Scientist: Our antibody Fv covers one face of a cupin domain-containing protein from Actinocorallia: several beta strands and the loops beside them. Every structure and ranking here is computed by a prediction model, and none has been tested at the bench. Residues are numbered sequentially along each chain.
Target sequence: MSFVVHVADAVLEASGDGTAAAVLHEAGGVERGIWEIEPGTATDIEADEIFVVIEGRATIVIEDGPTLEVGPGDVCVFDKGARTTWHVHERLRKVYQITGSGG
Starting design, heavy then light: VH: EVQLQQSGPELVKPGASVKISCKASGYPFRRQLLNWMKQSPEKSLEWIGEILISEGETTDNQKFKAKATLTVDKSSSTAYMQLKSLTSEDSAVYYCARQMRQYWGQGTSVTVSS VL: DIVLTQSPASLAVSLGQRATISCRASESLTKDDVTFLQWYQQKPGQPPKVLIYAGSYLASGVPARFSGSGSGTDFSLNIHPVEEDDIAMYFCQQLRRLPPTFGGGTKLEIK

A model of the two together, with the target as the first chain:
Amino acid sequence: MSFVVHVADAVLEASGDGTAAAVLHEAGGVERGIWEIEPGTATDIEADEIFVVIEGRATIVIEDGPTLEVGPGDVCVFDKGARTTWHVHERLRKVYQITGSGG
Amino acid sequence: EVQLQQSGPELVKPGASVKISCKASGYPFRRQLLNWMKQSPEKSLEWIGEILISEGETTDNQKFKAKATLTVDKSSSTAYMQLKSLTSEDSAVYYCARQMRQYWGQGTSVTVSS
Amino acid sequence: DIVLTQSPASLAVSLGQRATISCRASESLTKDDVTFLQWYQQKPGQPPKVLIYAGSYLASGVPARFSGSGSGTDFSLNIHPVEEDDIAMYFCQQLRRLPPTFGGGTKLEIK
């Protein structure tokens, strides 16, 4: 099915921990959607992921890896298994694709 | 509003085991990192470990590796921590939390009494 | 493991005065000018609540009378002016290295 979404206007489902998401498409072990996080610190272990930041700013520190500064228009890529700490400075909204969520 | 709901208080005898649950209300678990903490009666906090819900993989604090086992049941959106071979030193409040953020579960009190 | 040493263990402060709580780490909590320290407040019967993240940033809804400062191994939480609602336990936590560790806590009371 083909459709268009204006990212800034998308209604996301809140998870109650300061994050929210909408899954736009899911097929063949690939998930695509919009994700948002309010300011704060979060730790995570990442999937194989590419995303583009639409709004907001964050510093992402990869354990034994680089420190990434991301803001609107930036594309970021994670390899599966990267241990990250996110310091979100301004509410961040991204469009993402994640591979391997089923595997 | 989504919250983490933990199982109720446990009063158990030394040598027994107990299994504590942590369930997200309103949403099934997605890819997320769930953490467990112990708070002793003197208020000190210790990290027990974490579990990646989508894959069941854990990273354990070595101090608790023989004491605690972390698991998940994706079909019920519930994470579990099993504590075994209980002693009075295991008497504490245990918390679950997503991604080390602001919202923790309400805590589960475990009292080990002879 | 990174050891966090909080001081004092207990603190009594008059309403309207300043409370200062220290947290010292056994190794640096700063990498690339990013600070891996959080401060928590815990009121009786409740789980801990984040007050300060990344050393100095206020969490959502936290009043500006709370502030965090420091770098490297030495950090402080300041409360000024102290209000009755601030009676609680306060903890620092590091997220620089696994396992994440907590300070021993500071009990704040009103004189």
What does that surface offer a binder?

Colleague: A mixture. Target Asp17, Glu31 and Asp44 are acidic, Lys80 and Arg83 are basic, and Val61 and Ile37 offer nonpolar patches among many threonines. In the starting model, heavy Arg98 forms a salt bridge with target Asp17, while heavy Glu50 and Glu55 pair with target Arg83 and Lys80. The light chain lies over target Val61, Thr67 and His87.

Scientist: Take light p.Asp32Val first. How does it fare?

Colleague: It is predicted to rank far worse, so the template stands. Asp32, in CDR-L1, hydrogen-bonds to target Thr67 and packs against it. The model finds no reliable pose for the variant, so its new contacts can't be read. Valine's nonpolar side chain can't replace that hydrogen bond, which is a likely reason.

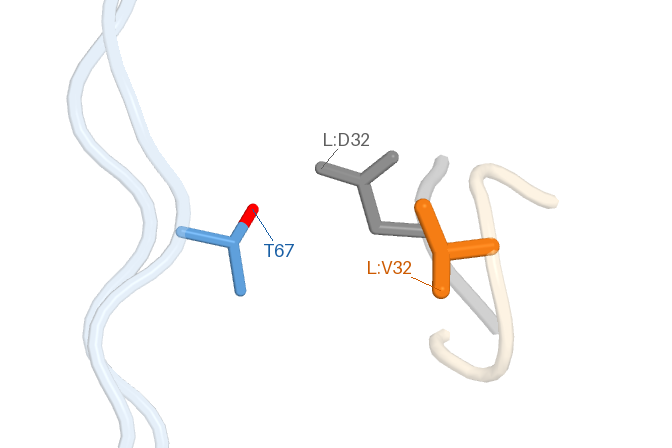
Light p.Asp32Val laid onto the earlier design's pose, with the old side chain gray, the new one orange and target Thr67 blue. Dashes in these pictures mark polar contacts in a single prediction; the text goes by what most predictions agree on, which may be fewer bonds.

Scientist: Next, heavy p.Tyr27Phe together with light p.Leu98Ile?

Colleague: The modelled interface deteriorates, and the template is kept. In CDR-H1, Tyr27 rests on target Ser15, whereas Phe27 has no lasting contact. In CDR-L3, Ile98 still packs on target Arg83, as Leu98 does. These contacts don't settle the cause, and neither substitution can be blamed alone.

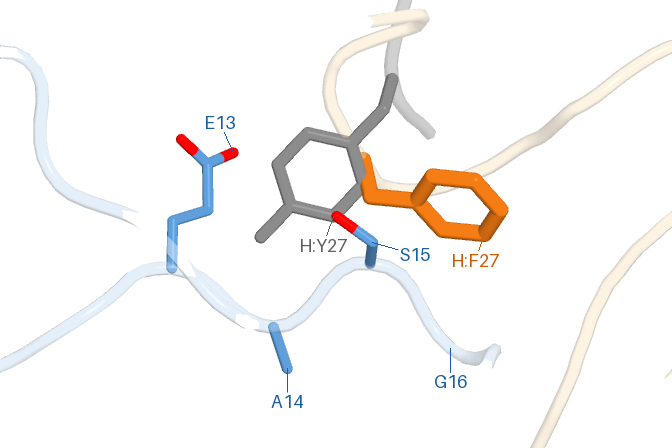
Heavy p.Tyr27Phe beside target Glu13, Ala14, Ser15 and Gly16.

Scientist: And heavy p.Gln102Trp with light p.Thr35Val?

Colleague: This design is predicted to rank better, and both substitutions enter the template. Gln102, in CDR-H3, has no steady partner; Trp102 hydrogen-bonds to target Thr43. Light residue 35, in CDR-L1, only grazes target His87 before and after. Heavy Gln99 and Met100 also gain hydrogen bonds with Thr43, though a couple of light-chain contacts drop out. Tryptophan's larger side chain, still able to hydrogen-bond, may help, but the pair shares the credit.

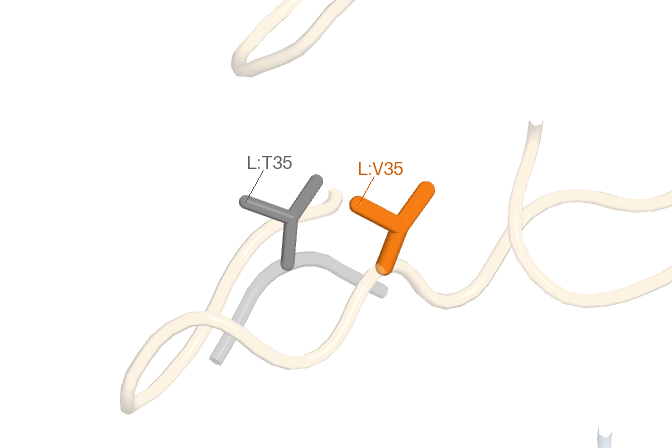
Light p.Thr35Val, with no target residue close enough to be drawn.

Scientist: What about light p.Phe36Leu plus light p.Ala59Met?

Colleague: The modelled interface improves again, and both are carried forward. Leu36, in CDR-L1, keeps Phe36's packing on target Val61 and Thr85. In CDR-L2, Ala59 touches nothing steadily, while Met59 packs on target Gly40. Methionine's longer nonpolar side chain probably adds contact there, but no variant separates the two.

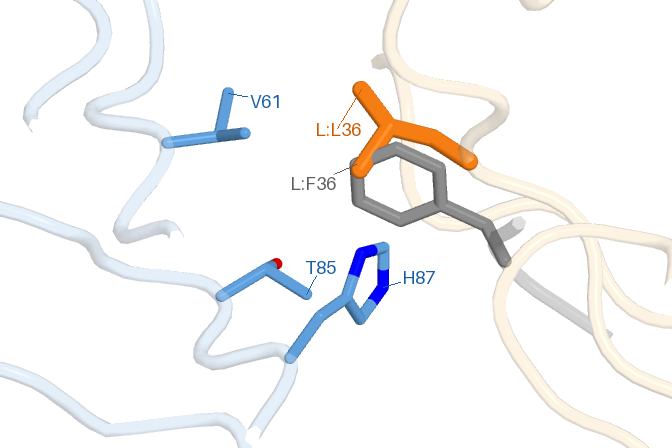
Light p.Phe36Leu near target Val61, Thr85 and His87.

Scientist: Then light p.Lys31Ala with light p.Leu98Phe?

Colleague: No real change is predicted, so the template stays. Lys31, in CDR-L1, packs on target Val61 and hydrogen-bonds to the backbone of Gly65; Ala31 merely brushes Val61 and Thr67. Phe98 keeps the packing on target Arg83 and its own backbone's hydrogen bond to Glu63. Perhaps the lysine contributes little, although Phe98 could be hiding a loss.

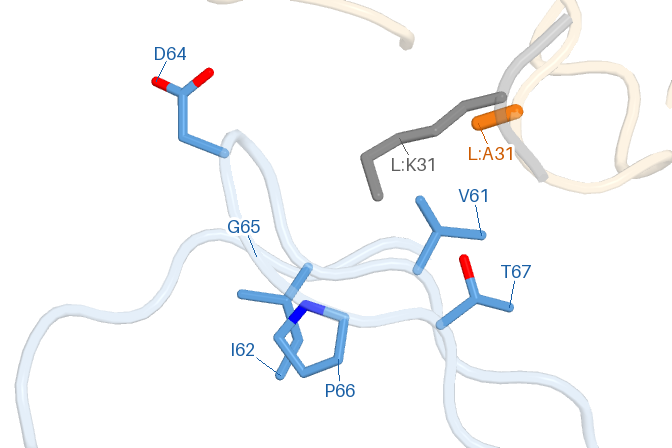
Light p.Lys31Ala among target Val61, Ile62, Asp64, Gly65, Pro66 and Thr67.

Scientist: Consider heavy p.Arg31Glu and light p.Leu98Glu.

Colleague: That pair is predicted to rank far worse and is set aside. Heavy Arg31, in CDR-H1, hydrogen-bonds to the backbone of target Ile45 and packs on Ala47; heavy Glu31 holds neither. Light Glu98 gains a salt bridge with target Arg83 but loses the backbone hydrogen bond to Glu63. Heavy Trp102 and light Met59 also lose packing. The new charge pair apparently can't make up for these losses, whichever substitution causes them.

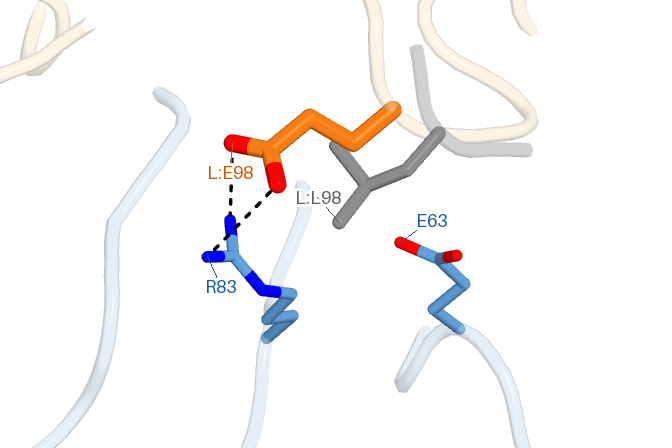
Light p.Leu98Glu beside target Glu63 and Arg83.

Scientist: How about heavy p.Tyr27Gly with light p.Ala54Gln?

Colleague: It ranks level with the template in the predictions, so nothing is carried forward. Gly27 hardly reaches target Ser15, where Tyr27 packs. Gln54, in CDR-L2, keeps Ala54's contact with target His87 and adds a hydrogen bond to His89. The polar gain may offset the lost packing, or neither may matter much.

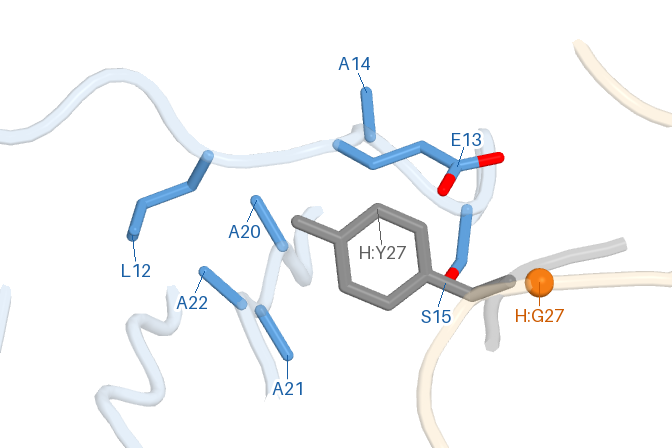
Heavy p.Tyr27Gly near target Leu12, Glu13, Ala14, Ser15, Ala20, Ala21 and Ala22.

Scientist: Heavy p.Arg98His and light p.Gln38Trp?

Colleague: The modelled interface deteriorates, and the template holds. Arg98, in CDR-H3, forms a salt bridge with target Asp17; His98 has no steady contact. In CDR-L1, Gln38 hydrogen-bonds to target Thr41, while Trp38 packs on Thr41 and Thr85 instead. Losing the arginine's firm positive charge opposite an aspartate is a plausible cause, but Trp38 may share the blame.

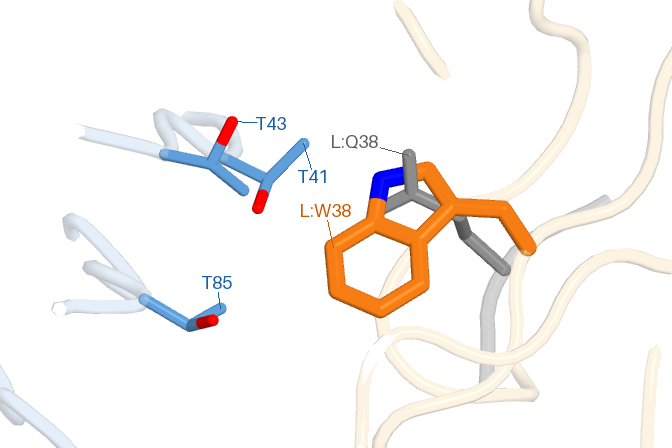
Light p.Gln38Trp with target Thr41, Thr43 and Thr85.

Scientist: Now light p.Val34Ser on its own.

Colleague: It makes little difference to the predicted ranking, and the template is unchanged. Val34, in CDR-L1, packs on target Val61; Ser34 only skims Thr59, Val61 and Thr67. The surroundings mix nonpolar and polar groups, which may be why a small polar side chain is tolerated.

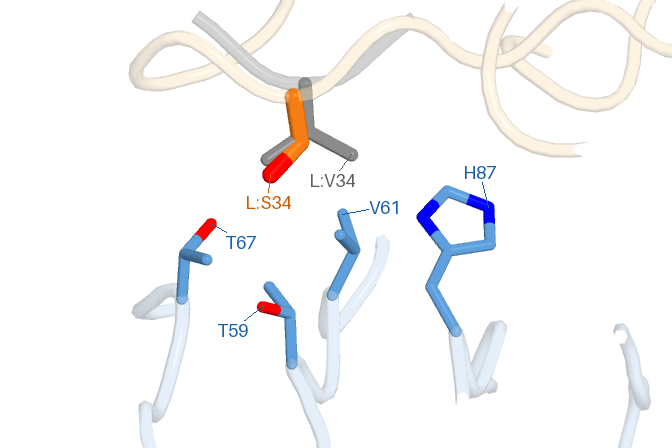
Light p.Val34Ser near target Thr59, Val61, Thr67 and His87.

Scientist: And heavy p.Phe29Ser, also alone?

Colleague: This one is predicted to rank better and joins the template. Phe29, in CDR-H1, packs on target Glu31 and Tyr96, whereas Ser29 hydrogen-bonds to Glu31. A small polar side chain probably suits that acidic residue better than a nonpolar ring. Nearby, heavy Pro28 now packs on target Ala21, and heavy Arg101 gains backbone pairing with Thr41.

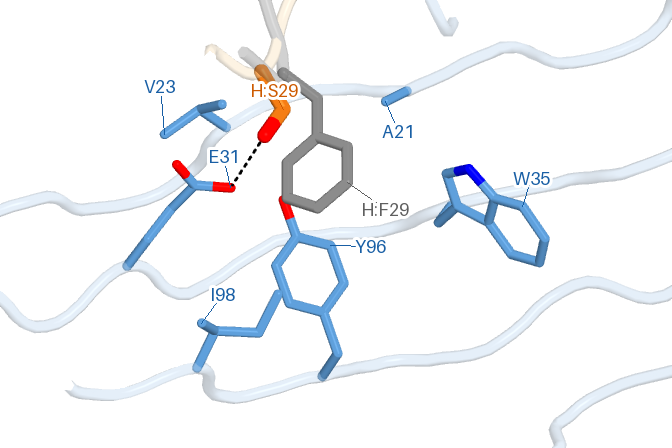
Heavy p.Phe29Ser among target Ala21, Val23, Glu31, Trp35, Tyr96 and Ile98.

Scientist: What follows from heavy p.Gln99Tyr plus heavy p.Arg101Tyr?

Colleague: A worse predicted rank, so the template remains. Both sit in CDR-H3. Tyr99 keeps the backbone pairing and packing with target Thr43 but loses Gln99's additional hydrogen bond. Arg101 hydrogen-bonds to the backbones of target Asp17 and Pro39; Tyr101 switches to those of Gly18 and Glu38. Removing a positive charge near Asp17 and Glu38 may hurt, though the two effects can't be separated.

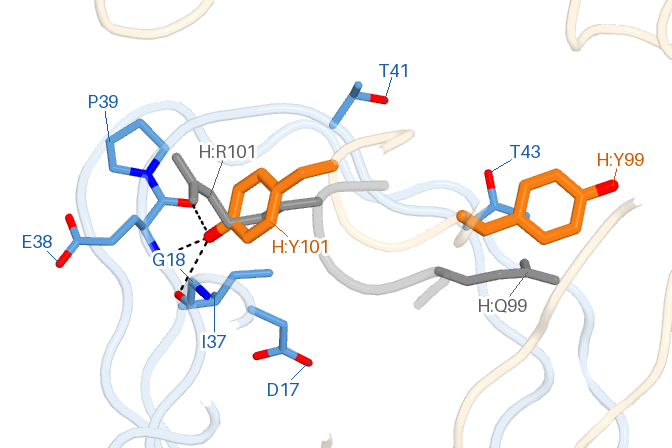
Heavy p.Gln99Tyr and p.Arg101Tyr with target Asp17, Gly18, Ile37, Glu38, Pro39, Thr41 and Thr43.

Scientist: Heavy p.Gln99Asn with light p.Lys31Arg?

Colleague: Its predicted rank is much the same, and the template stays put. Asn99 retains the backbone pairing with target Thr43 and adds a hydrogen bond to Asp44. Light Arg31 still packs on target Val61 and hydrogen-bonds to the backbones of Ile62 and Gly65. Each substitution preserves the original polarity or charge, which may explain the steadiness.

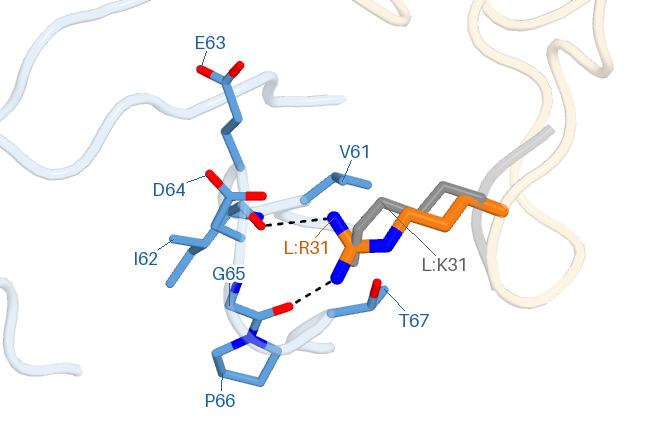
Light p.Lys31Arg near target Val61, Ile62, Glu63, Asp64, Gly65, Pro66 and Thr67.

Scientist: The same heavy p.Gln99Asn, now with light p.Val35Thr?

Colleague: Again the predictions show no clear shift, and the template is retained. Asn99 keeps its hold on target Thr43. Val35's backbone hydrogen-bonds to target His87, while Thr35 only grazes it. Restoring threonine costs nothing visible, which hints that Val35 added little when it arrived with Trp102, although the rest of the design has since changed.

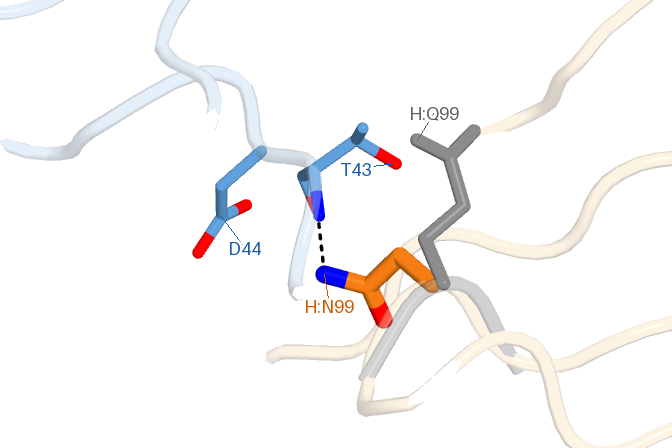
Heavy p.Gln99Asn beside target Thr43 and Asp44.

Scientist: Heavy p.Ser54Gln and light p.Tyr53Val come next.

Colleague: The modelled interface deteriorates badly, and the pair is dropped. Heavy residue 54, in CDR-H2, has no steady target contact either way. Light Tyr53, a framework residue, packs on target Pro39, Gly40 and Val88 and hydrogen-bonds to the backbone of Val88. Val53 reaches only Gly40 and Thr41. Suspicion falls on losing the tyrosine's ring and hydroxyl, without proof.

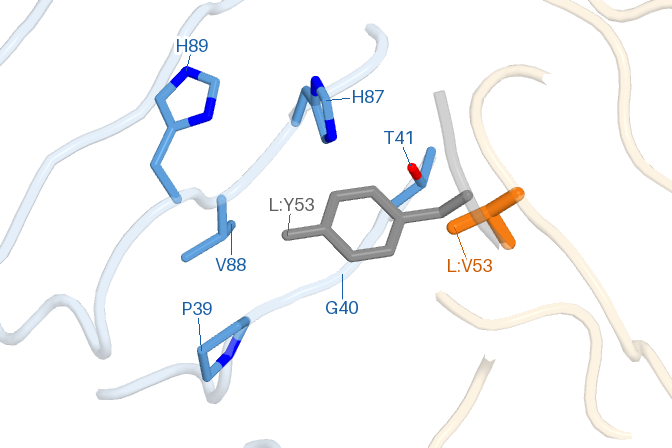
Light p.Tyr53Val near target Pro39, Gly40, Thr41, His87, Val88 and His89.

Scientist: Light p.Val34Pro with light p.Tyr53Arg?

Colleague: Far worse in predicted rank, so the template continues. The model can't place this variant with confidence, leaving no new contacts to compare. What is at stake is Val34's packing on target Thr59 and Val61, and Tyr53's contacts around Val88. Proline's rigidity may disturb the loop, and arginine lacks an aromatic ring; the pair doesn't say which matters more.

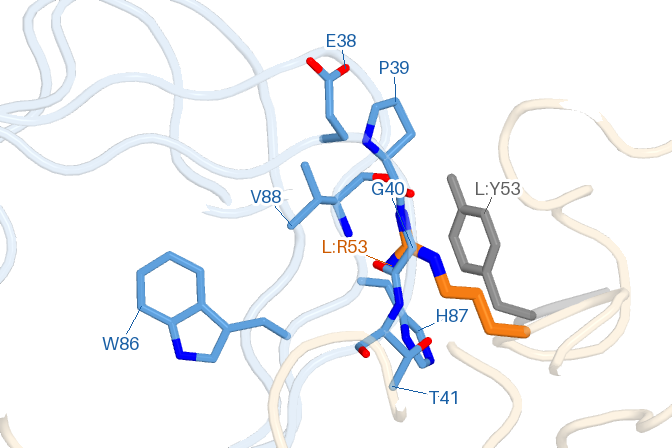
Light p.Tyr53Arg laid onto the earlier design's pose, with target Glu38, Pro39, Gly40, Thr41, Trp86, His87 and Val88.

Scientist: And light p.Lys31Tyr alongside light p.Tyr53Ser?

Colleague: It is predicted to rank worse, and neither is kept. Tyr31 preserves both of Lys31's contacts, with target Val61 and the backbone of Gly65. Ser53 turns to target Thr41, giving up Pro39, Gly40 and Val88. The small serine probably can't cover what the tyrosine does, though Tyr31 isn't formally cleared.

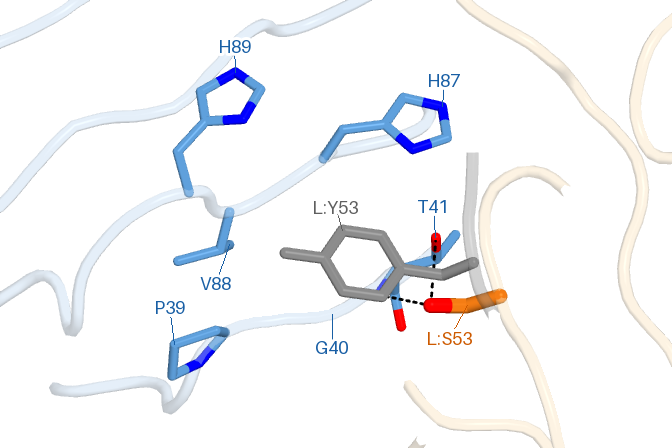
Light p.Tyr53Ser near target Pro39, Gly40, Thr41, His87, Val88 and His89.

Scientist: Heavy p.Leu33Ile with light p.Asp32Gly?

Colleague: The modelled interface deteriorates, leaving the template as it was. In CDR-H1, Ile33 keeps Leu33's packing on target Ile45 but not on Asp44. Light Gly32 has no side chain to hydrogen-bond with target Thr67. That agrees with the earlier loss from p.Asp32Val alone, but Ile33 may also contribute.

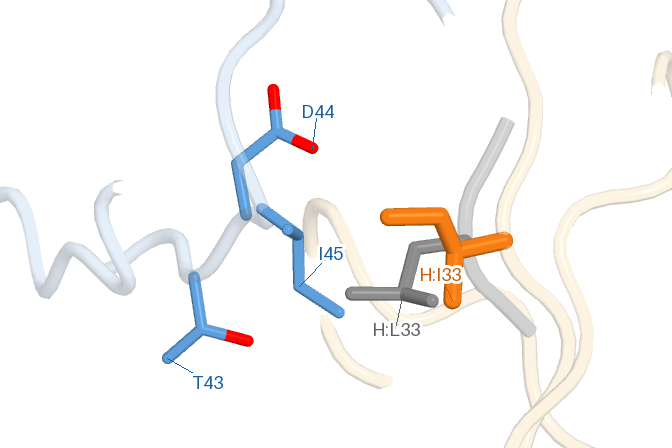
Heavy p.Leu33Ile with target Thr43, Asp44 and Ile45.

Scientist: Heavy p.Trp102Glu plus light p.Met59Ala?

Colleague: This design is predicted to rank far worse, and the template survives. Trp102 hydrogen-bonds to target Thr43, and Met59 packs on Gly40; Glu102 and Ala59 make no steady contact. Swapping a large aromatic side chain for a charged one probably hurts, but both positions lose their hold together.

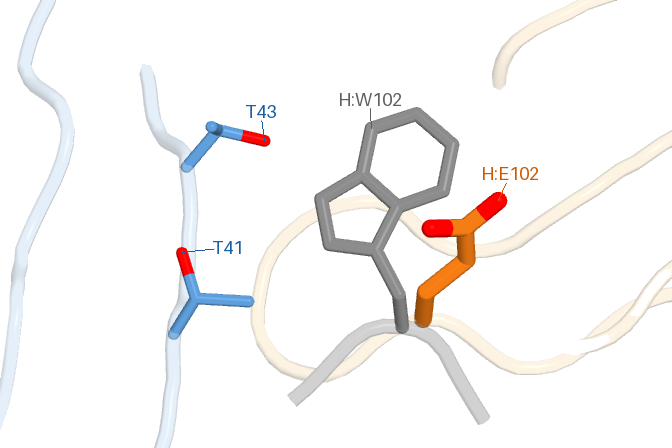
Heavy p.Trp102Glu near target Thr41 and Thr43.

Scientist: So which design comes out on top?

Colleague: The template carrying heavy p.Phe29Ser and p.Gln102Trp with light p.Thr35Val, p.Phe36Leu and p.Ala59Met. It is predicted to rank far better than the starting design; whether it really binds is unknown.
Final design, heavy then light: VH: EVQLQQSGPELVKPGASVKISCKASGYPSRRQLLNWMKQSPEKSLEWIGEILISEGETTDNQKFKAKATLTVDKSSSTAYMQLKSLTSEDSAVYYCARQMRWYWGQGTSVTVSS VL: DIVLTQSPASLAVSLGQRATISCRASESLTKDDVVLLQWYQQKPGQPPKVLIYAGSYLMSGVPARFSGSGSGTDFSLNIHPVEEDDIAMYFCQQLRRLPPTFGGGTKLEIK

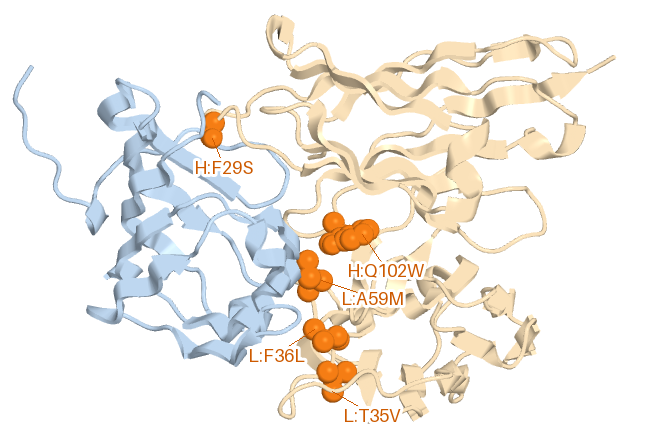
The whole final complex, with the target pale blue, the binder pale orange and the side chains that differ from the start as orange spheres.

Scientist: What, then, does this target want from a binder?

Colleague: The predictions favor an acidic side chain at light 32, facing target Thr67: valine alone fails there, and glycine fails in a pair. They favor tyrosine at light 53, over Pro39, Gly40 and Val88, since valine, arginine and serine all rank worse, each with a partner substitution. At heavy 29, a small polar residue beside target Glu31 does better than phenylalanine, the clearest gain because it stands alone.

In CDR-H3, they lean towards positive charge at heavy 98 and 101, near target Asp17 and Glu38, and a large aromatic at heavy 102, by Thr43. Heavy 99 accepts glutamine or asparagine. A long nonpolar side chain at light 59 looks useful over Gly40. All of these rest on paired substitutions, so they are leads rather than rules.

Light 31 and 34 seem forgiving, but proline at light 34 is best avoided, as is glutamate at heavy 31, heavy 102 or light 98. The light 98 case is instructive: a new salt bridge with Arg83 doesn't rescue the design when contacts elsewhere are lost.